# A nanobody against a molybdenum cofactor biosynthesis protein

The target is a molybdenum cofactor biosynthesis protein, or one domain of it, from an unclassified Chloroflexota bacterium. The site spans an exposed strand and the helices and loops beside it.

Target sequence: MINLTASILTISDRSYAGTRPDSAGPKIIELLKTKNIAIINYAIVPDEIDLITKKLSEWINEGSSRIIFTTGGTGFAPRDNTPEATKLVIEKETPGISEYIRKKSAEITPHAILSRGISGISKTTLIINLPGSPKAACESIEFIINVLPHAVELIMEDSNSEKNH

Starting nanobody: QVQLQESGGGLVQAGGSLRLSCAASRSNSRIIYWNWYRQPPGMQRELVATIFSDDSKFYADSVKGRFTISRDRARNTVYLQMNSLKPEDTGVYYCNALVFPYRTGEAKHYWGQGTQVTVSS

In silico complex, binder last:
Amino acid sequence: MINLTASILTISDRSYAGTRPDSAGPKIIELLKTKNIAIINYAIVPDEIDLITKKLSEWINEGSSRIIFTTGGTGFAPRDNTPEATKLVIEKETPGISEYIRKKSAEITPHAILSRGISGISKTTLIINLPGSPKAACESIEFIINVLPHAVELIMEDSNSEKNH
Amino acid sequence: QVQLQESGGGLVQAGGSLRLSCAASRSNSRIIYWNWYRQPPGMQRELVATIFSDDSKFYADSVKGRFTISRDRARNTVYLQMNSLKPEDTGVYYCNALVFPYRTGEAKHYWGQGTQVTVSS
Repeated sequence: MINLTASILTISDRSYAGTRPDSAGPKIIELLKTKNIAIINYAIVPDEIDLITKKLSEWINEGSSRIIFTTGGTGFAPRDNTPEATKLVIEKETPGISEYIRKKSAEITPHAILSRGISGISKTTLIINLPGSPKAACESIEFIINVLPHAVELIMEDSNSEKNH
Repeated sequence: QVQLQESGGGLVQAGGSLRLSCAASRSNSRIIYWNWYRQPPGMQRELVATIFSDDSKFYADSVKGRFTISRDRARNTVYLQMNSLKPEDTGVYYCNALVFPYRTGEAKHYWGQGTQVTVSS
């Protein structure tokens, strides 16, 4: 079994300011630990594109996380810019992951179609935007958890093929 | 800044019990979870048990039913009660925690120095 590693980035003005504790990040971490996924990094940043991209780039360049989950900033509010920040750091879009999350979430609530979350690859890291609510974020992970080991294998195999040339 | 200190290791015969403790030096940090890891001789470090801030718990399959993780919030201490010990439980046991040390927006892993557990057959 491949030992997956993940980092969690919460995007929330209120959680960063300390006026509302982050509940989504810890619930995601708890879920991932029960799936034997190692937690590398956890941080909270405000809803500002430059701070989001900076943190994502730091973790991508660090190279210790096979997966980065973001939570928050995927709705229609003026400061919801997580997908836009994510687009600035990804090199390959992986739209099937985000489409599947939305499709499965819509079976639970029609409000799921209002999510603007995306996913993509940068270097050897897969970035996946999750909803901001703890329940929806954990459900989203459950929908896709079974394909994540294979996705990481493919990303790492491509990297290894480049080295072998 | 958080410092972790393990205690309670030692030599014990198979079938015996030990209780490990891990005390944290500061309580004004937000702890996301505590872990116990172990490193058997010549092998990689492996996760044994986790306790989260809401007291939910996770155990490796090899220790379920024999080990219990718990904590004392007032003493800022986590425990590992190890019953029905086997020779394969021998190793260095490490306390680990994921913590927001200064409300800086980024959590860090903190590790203790480890405590030796030796289970004789």

All structures and binding outcomes here come from a prediction model, not from measurement. Numbering is sequential along each chain, with no antibody scheme. Mutated residues always belong to the nanobody, and the residues they touch to the target. Each trial builds on, and is compared with, the best design so far.

## Trial 1: Tyr33 to Ile, Glu106 to Trp

Tyr33 in CDR1 packs against target Ile29 and Lys33, while Glu106 in CDR3 touches Ala43 and forms a salt bridge with Lys55. What happens when both become nonpolar?

Predicted affinity decreases sharply, and the model cannot place the nanobody reliably. Trading the salt bridge for a bulky ring may contribute.

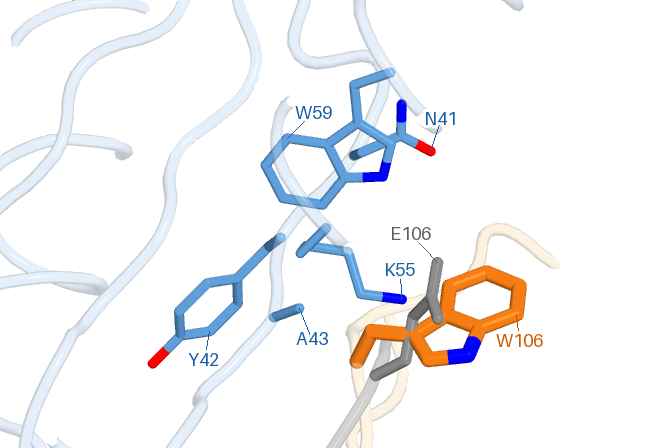
Glu106 to Trp overlaid on the earlier pose near target Ala43, Lys55 and Trp59, with the old side chain gray, the new one orange and target residues blue. Throughout, dashed lines are the polar contacts of just the one model drawn; a bond that most other predictions lack is treated as absent in the text.

## Trial 2: Arg30 to His, Phe52 to Tyr, Phe58 to Ser

Arg30 in CDR1 hydrogen-bonds to the target's Asp22 backbone. In CDR2, Phe52 lies against Glu30 and Lys33, and Phe58 against Thr34. How does the new trio fare?

It is far less likely to bind, by the model. No dependable pose emerges, so the contacts offer no explanation.

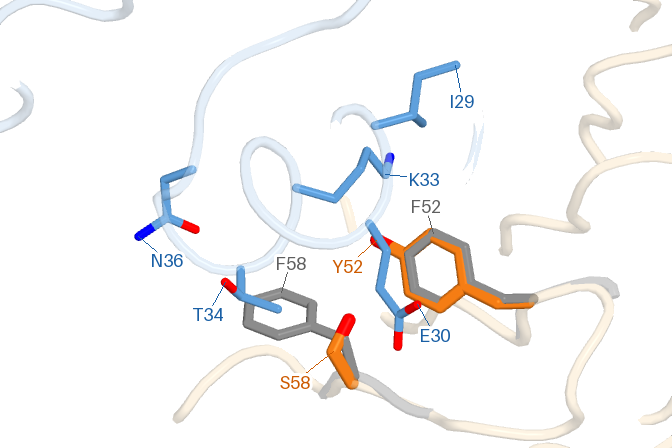
Phe52 to Tyr and Phe58 to Ser overlaid on the earlier pose near target Glu30, Lys33 and Thr34.

## Trial 3: Leu98 to Phe, Gly105 to Met, His109 to Tyr

In CDR3, Leu98 touches target Tyr42, Gly105 pairs backbones with Ile44, and His109 hydrogen-bonds to the Ile39 backbone. What do larger side chains do?

Predicted affinity increases greatly, and all three carry forward. Phe98 covers Ile39, Asn41 and Tyr42, Met105 reaches Tyr16, and both hydrogen bonds survive. The extra buried surface probably outweighs contacts lost between target Lys33 and nanobody Asn35 and Thr50.

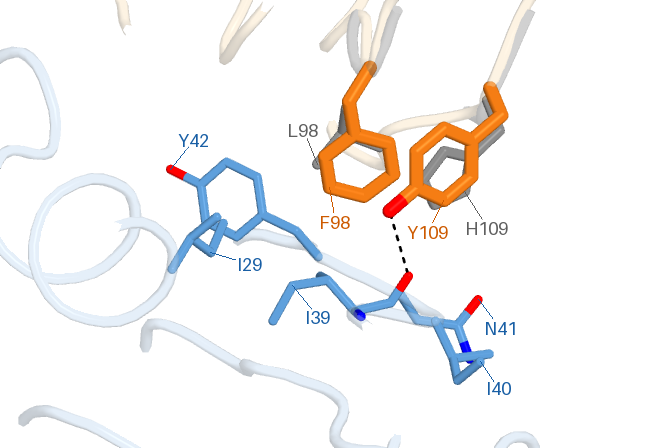
Leu98 to Phe and His109 to Tyr beside target Ile39, Asn41 and Tyr42.

## Trial 4: Arg30 to Val, Phe98 to Val, Phe100 to Leu

Arg30 bonds to target Asp22, while Phe98 and Phe100 in CDR3 cover the strand from Asn41 to Ile44. What follows from shrinking them?

The mutations are predicted to destabilize the complex severely. Neither valine holds a contact, Leu100 keeps only Tyr42 and Ile44, and the pose shifts. Val98 is probably too short to reach the strand.

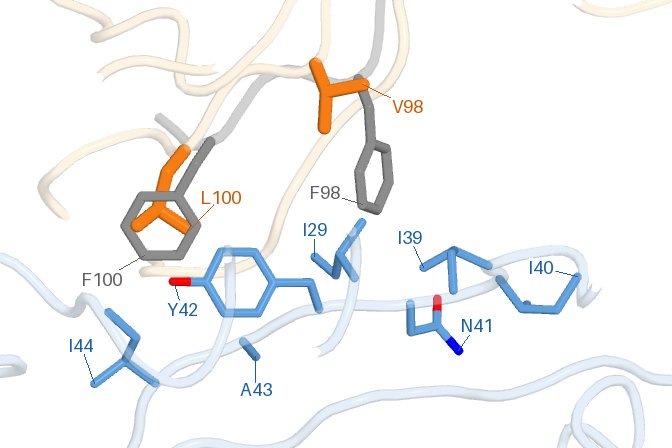
Phe100 to Leu and Phe98 to Val along target Ile39 to Ile44.

## Trial 5: Tyr33 to Phe, Asp54 to Ser

Tyr33 rests on target Ile29 and Lys33. Asp54 in CDR2 forms a salt bridge with Lys27 but lies near Glu30. What does removing a hydroxyl and a charge do?

The pair is predicted to boost binding and is kept. Phe33 retains the packing, and Ser54 hydrogen-bonds to Glu30. Relieving repulsion between two acids may be worth more than the salt bridge.

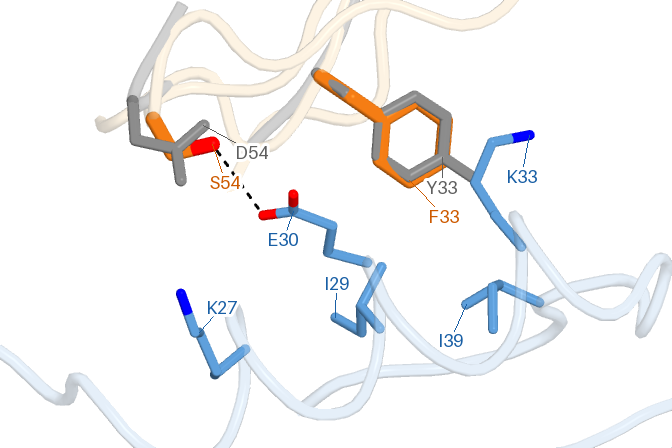
Tyr33 to Phe and Asp54 to Ser near target Lys27, Ile29, Glu30 and Lys33.

## Trial 6: Ser54 to His, Phe98 to Trp, Ala107 to Leu

Ser54 bonds to target Glu30, and Phe98 covers Ile39, Asn41 and Tyr42. Ala107 in CDR3 touches Tyr42 and pairs with its backbone. How does added bulk fare?

It is predicted to be very harmful, leaving no credible pose. Crowding along the strand is a possible cause.

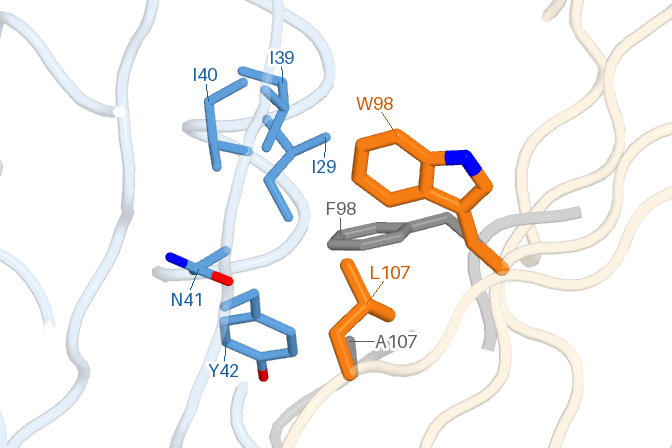
Phe98 to Trp and Ala107 to Leu near target Ile39, Asn41 and Tyr42.

## Trial 7: Glu106 to Gln, Ala107 to Thr, Tyr109 to Phe

Glu106 pairs with target Lys55 and bonds to Trp59, close to the like-charged Glu58. Ala107 meets Tyr42, and Tyr109 bonds to the Ile39 backbone. What do these modest substitutions do?

Predicted affinity decreases. Thr107 adds a hydrogen bond to the Tyr42 backbone, but Gln106 only hydrogen-bonds to Lys55, and Phe109 merely grazes Ile39 and Ile40. The lost charge and hydroxyl probably outweigh the gain.

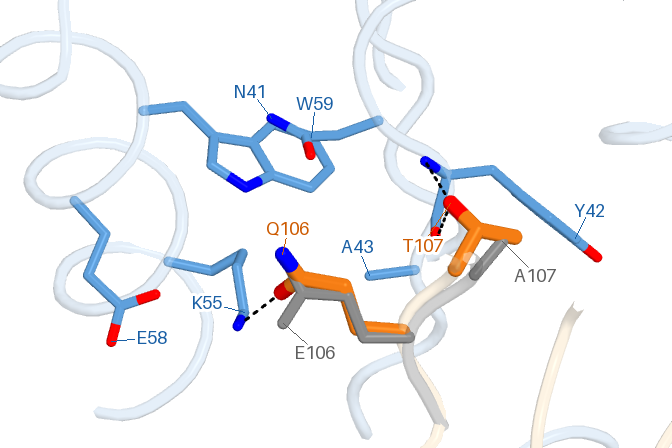
Glu106 to Gln and Ala107 to Thr near target Tyr42, Lys55 and Trp59.

## Trial 8: Phe33 to Ser, Phe58 to Tyr, Ala107 to Val

Phe33 packs against target Ile29 and Lys33, Phe58 now has no lasting contact, and Ala107 sits against Tyr42. What is the effect?

By the model, binding becomes much less likely, and the pose is uncertain. Serine may offer too little nonpolar surface, or valine may crowd the paired backbones.

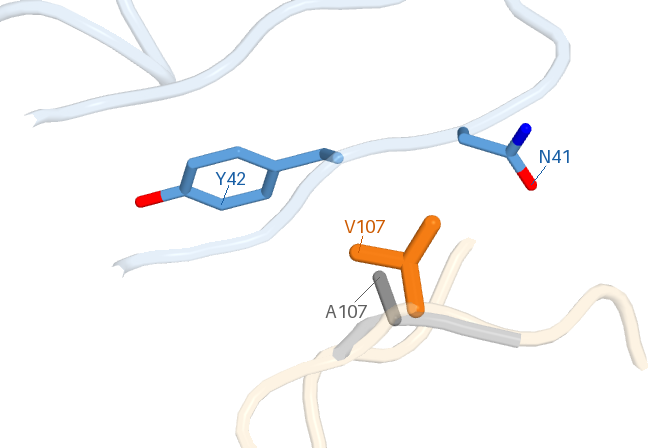
Ala107 to Val beside target Asn41 and Tyr42.

## Trial 9: Arg30 to Ser, Asn35 to Ser, Phe100 to Tyr

Arg30 bonds to target Asp22, nanobody Asn35 brushes Lys33, and Phe100 covers Tyr42, Ala43 and Ile44. What do three hydroxyl-bearing replacements do?

They are predicted to diminish binding. Ser30 loses contact, Ser35 still only brushes Lys33, and Tyr100 gives up Ala43. A hydroxyl may suit that largely nonpolar patch poorly.

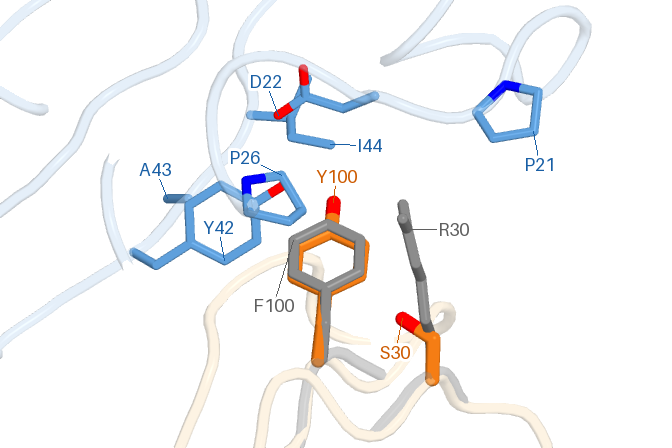
Phe100 to Tyr and Arg30 to Ser near target Asp22, Tyr42 and Ile44.

## Trial 10: Phe33 to Ser, Phe52 to Tyr, Phe58 to His

Phe33 and Phe52 lie on the target helix bearing Ile29, Glu30 and Lys33, while Phe58 is free. How do polar replacements fare?

Predicted affinity decreases steeply. Tyr52 keeps its packing, but Ser33 and His58 hold no contact. Lost packing at nanobody position 33 is a plausible cause.

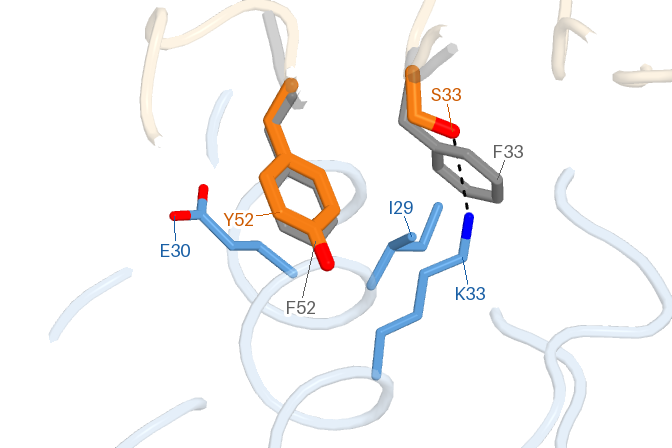
Phe52 to Tyr and Phe33 to Ser beside target Ile29, Glu30 and Lys33.

## Trial 11: Ser54 to Arg, Phe58 to Tyr, Phe100 to Tyr

Ser54 bonds to target Glu30, Phe58 is free, and Phe100 spans Tyr42 to Ile44. What do a positive charge and two hydroxyls bring?

The model predicts a strongly destabilized complex. Arg54 loses the Glu30 bond and approaches Lys27, which probably repels it. Tyr58 stays free, and Tyr100 again loses Ala43.

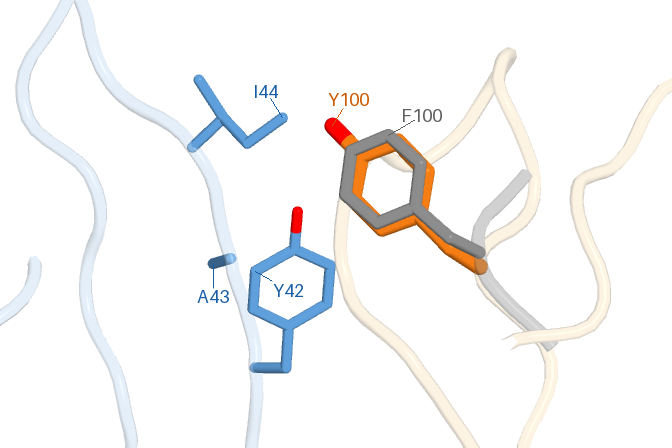
Phe100 to Tyr beside target Tyr42, Ala43 and Ile44.

## Trial 12: Ser56 to Asn, Phe58 to Thr, Pro101 to Ser

Ser56 in CDR2 hydrogen-bonds to target Glu30, while Phe58 and CDR3's Pro101 lack steady contacts. What comes of changing them?

The set is predicted to stabilize the complex and carries forward. Asn56 keeps the bond, Thr58 grazes Thr34, and Ser101 stays free. Nanobody Phe52 gains Thr34 and Met105 gains Ile44, although Phe100 loses Ala43 and Glu106 loses its Trp59 bond. The benefit may be indirect, through resettled loops.

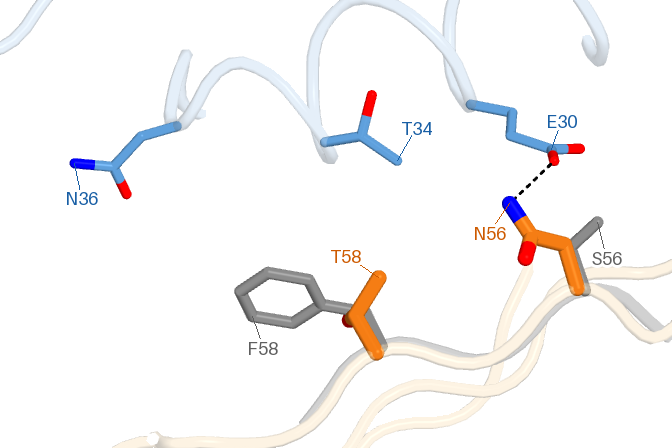
Ser56 to Asn and Phe58 to Thr near target Glu30 and Thr34.

## Trial 13: Arg30 to Leu, Phe52 to Leu, Phe100 to Tyr

Arg30 bonds to target Asp22, Phe52 covers Glu30, Lys33 and Thr34, and Phe100 meets Tyr42 and Ile44. How does this combination compare?

It is predicted to diminish binding greatly. Leu30 loses contact and Leu52 misses Thr34, while Tyr100 packs as before. Nanobody Ser53 and Ser54 gain bonds to Glu30 as Asn56 loses its own, suggesting that CDR2 rearranges without its ring.

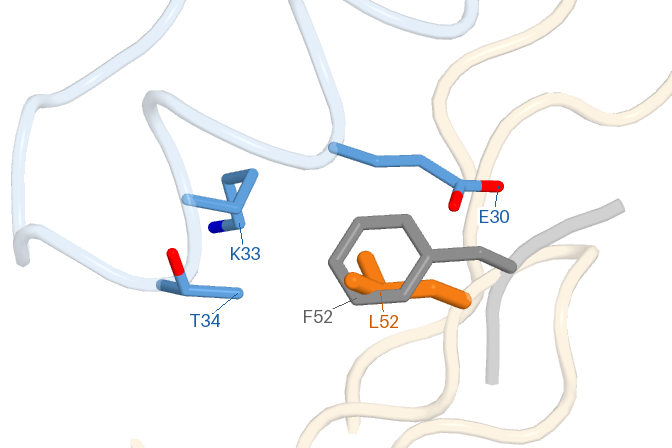
Phe52 to Leu beside target Glu30, Lys33 and Thr34.

## Trial 14: Phe100 to Met, Glu106 to Asp

Phe100 packs against target Tyr42 and Ile44, and Glu106 pairs with Lys55 near Glu58. What do a flexible chain and a shorter acid do?

They are predicted to be harmless but no better, so neither is kept. Met100 covers Tyr42, Ala43 and Ile44, and Asp106 retains the salt bridge, apparently preserving the chemistry that matters.

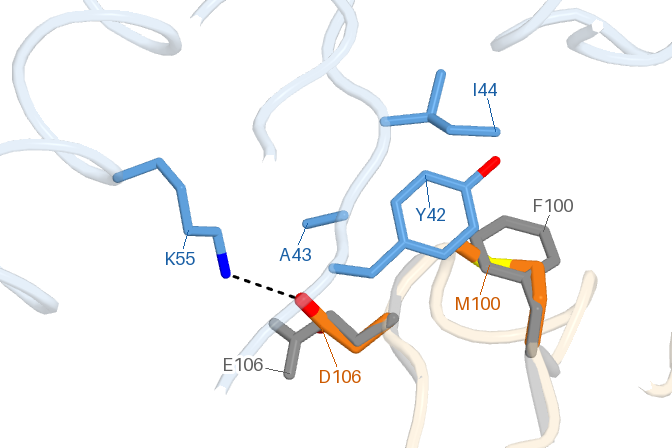
Phe100 to Met and Glu106 to Asp near target Tyr42, Ile44 and Lys55.

## Trial 15: Phe52 to Leu, Asn56 to Arg, Met105 to Leu

Phe52 covers target Glu30, Lys33 and Thr34, Asn56 bonds to Glu30, and Met105 touches Tyr16 and Ile44. What happens here?

The variant is less likely to bind, by the model. Arg56 takes over Thr34 from Leu52 but does not bond to Glu30. Leu105 keeps Tyr16 and its backbone bond but stops packing on Ile44. These small losses probably add up.

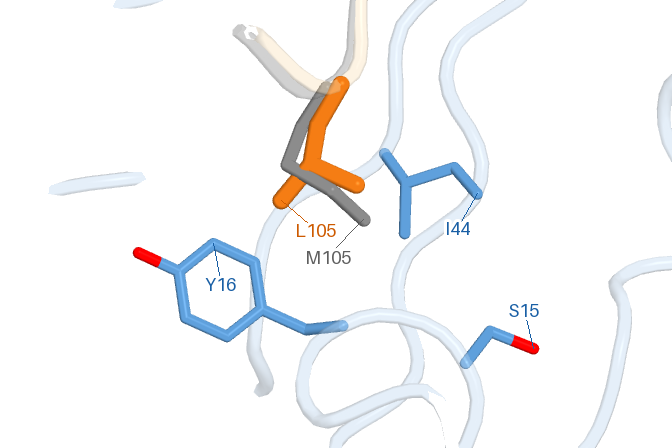
Met105 to Leu near target Ser15, Tyr16 and Ile44.

## Trial 16: Arg30 to Lys, Thr50 to Pro, Phe52 to Asn

Arg30 bonds to target Asp22, Thr50 in CDR2 touches Lys33, and Phe52 lies along the same helix. What is the result?

Predicted affinity decreases markedly. Lys30 only skims Asp22 and Pro26, Pro50 loses contact, and Asn52 scarcely reaches Thr34. Losing the ring probably strips away helix packing, and proline may distort the nanobody's strand.

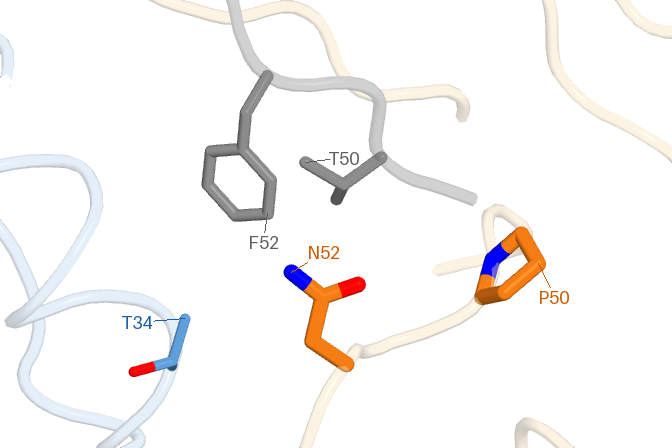
Phe52 to Asn and Thr50 to Pro near target Thr34, with the old nanobody overlaid on the new pose.

## Trial 17: Arg30 to Met, Ile32 to Val, Phe33 to Leu

In CDR1, Arg30 bonds to target Asp22, Ile32 touches Pro26, Ile29 and Tyr42, and Phe33 meets Ile29 and Lys33. How do three aliphatic replacements fare?

Predicted affinity is essentially unchanged, and they are not kept. Met30 only grazes Pro26 and Tyr42, Val32 loses Pro26, and Leu33 loses Ile29. The remaining nonpolar packing seems sufficient, and the Asp22 bond dispensable here.

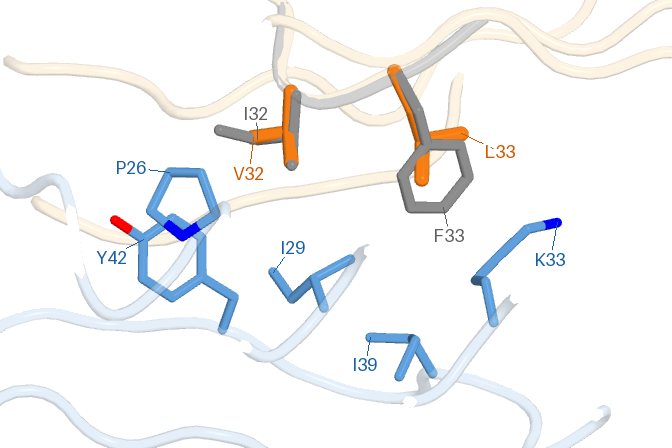
Ile32 to Val and Phe33 to Leu near target Pro26, Ile29, Lys33 and Tyr42.

## What this target wants

The best design overall comes from trial 12 and includes the mutations of trials 3 and 5. It is predicted to bind far better than the start, with a confidently modelled interface.

Final nanobody: QVQLQESGGGLVQAGGSLRLSCAASRSNSRIIFWNWYRQPPGMQRELVATIFSSDNKTYADSVKGRFTISRDRARNTVYLQMNSLKPEDTGVYYCNAFVFSYRTMEAKYYWGQGTQVTVSS

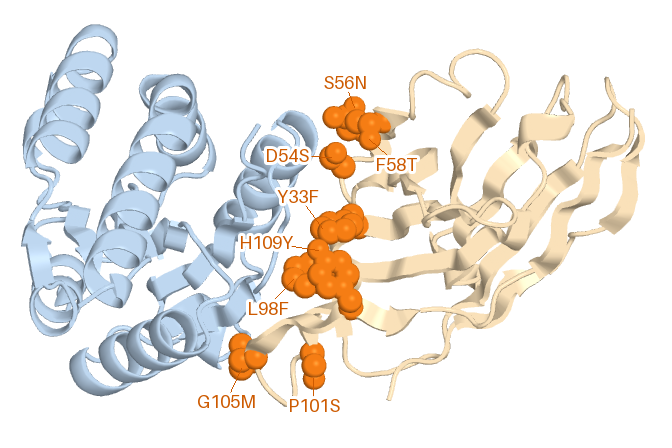
The final complex, with the target pale blue, the nanobody pale orange and side chains that differ from the start as orange spheres.

Mutations always came in groups, so preferences at single positions are inferences.

Along the target's strand, the predictions favor a CDR3 that pairs backbones through positions 105 and 107. They favor Phe98 and either Phe or Met at 100 around target Tyr42, Met105 against Tyr16 and Ile44, and a small Ala107. Position 106 appears to need an acid facing Lys55, and Tyr109 supplies a hydrogen bond to the Ile39 backbone.

On the target's helix, they favor nonpolar side chains at nanobody positions 32 and 33, Phe52, and neutral hydrogen-bond donors at 54 and 56 facing Glu30.

They argue against serine at 33, replacing Phe52, a charge at 54, valine or tryptophan at 98, tyrosine at 100, losing the acid at 106, and enlarging Ala107.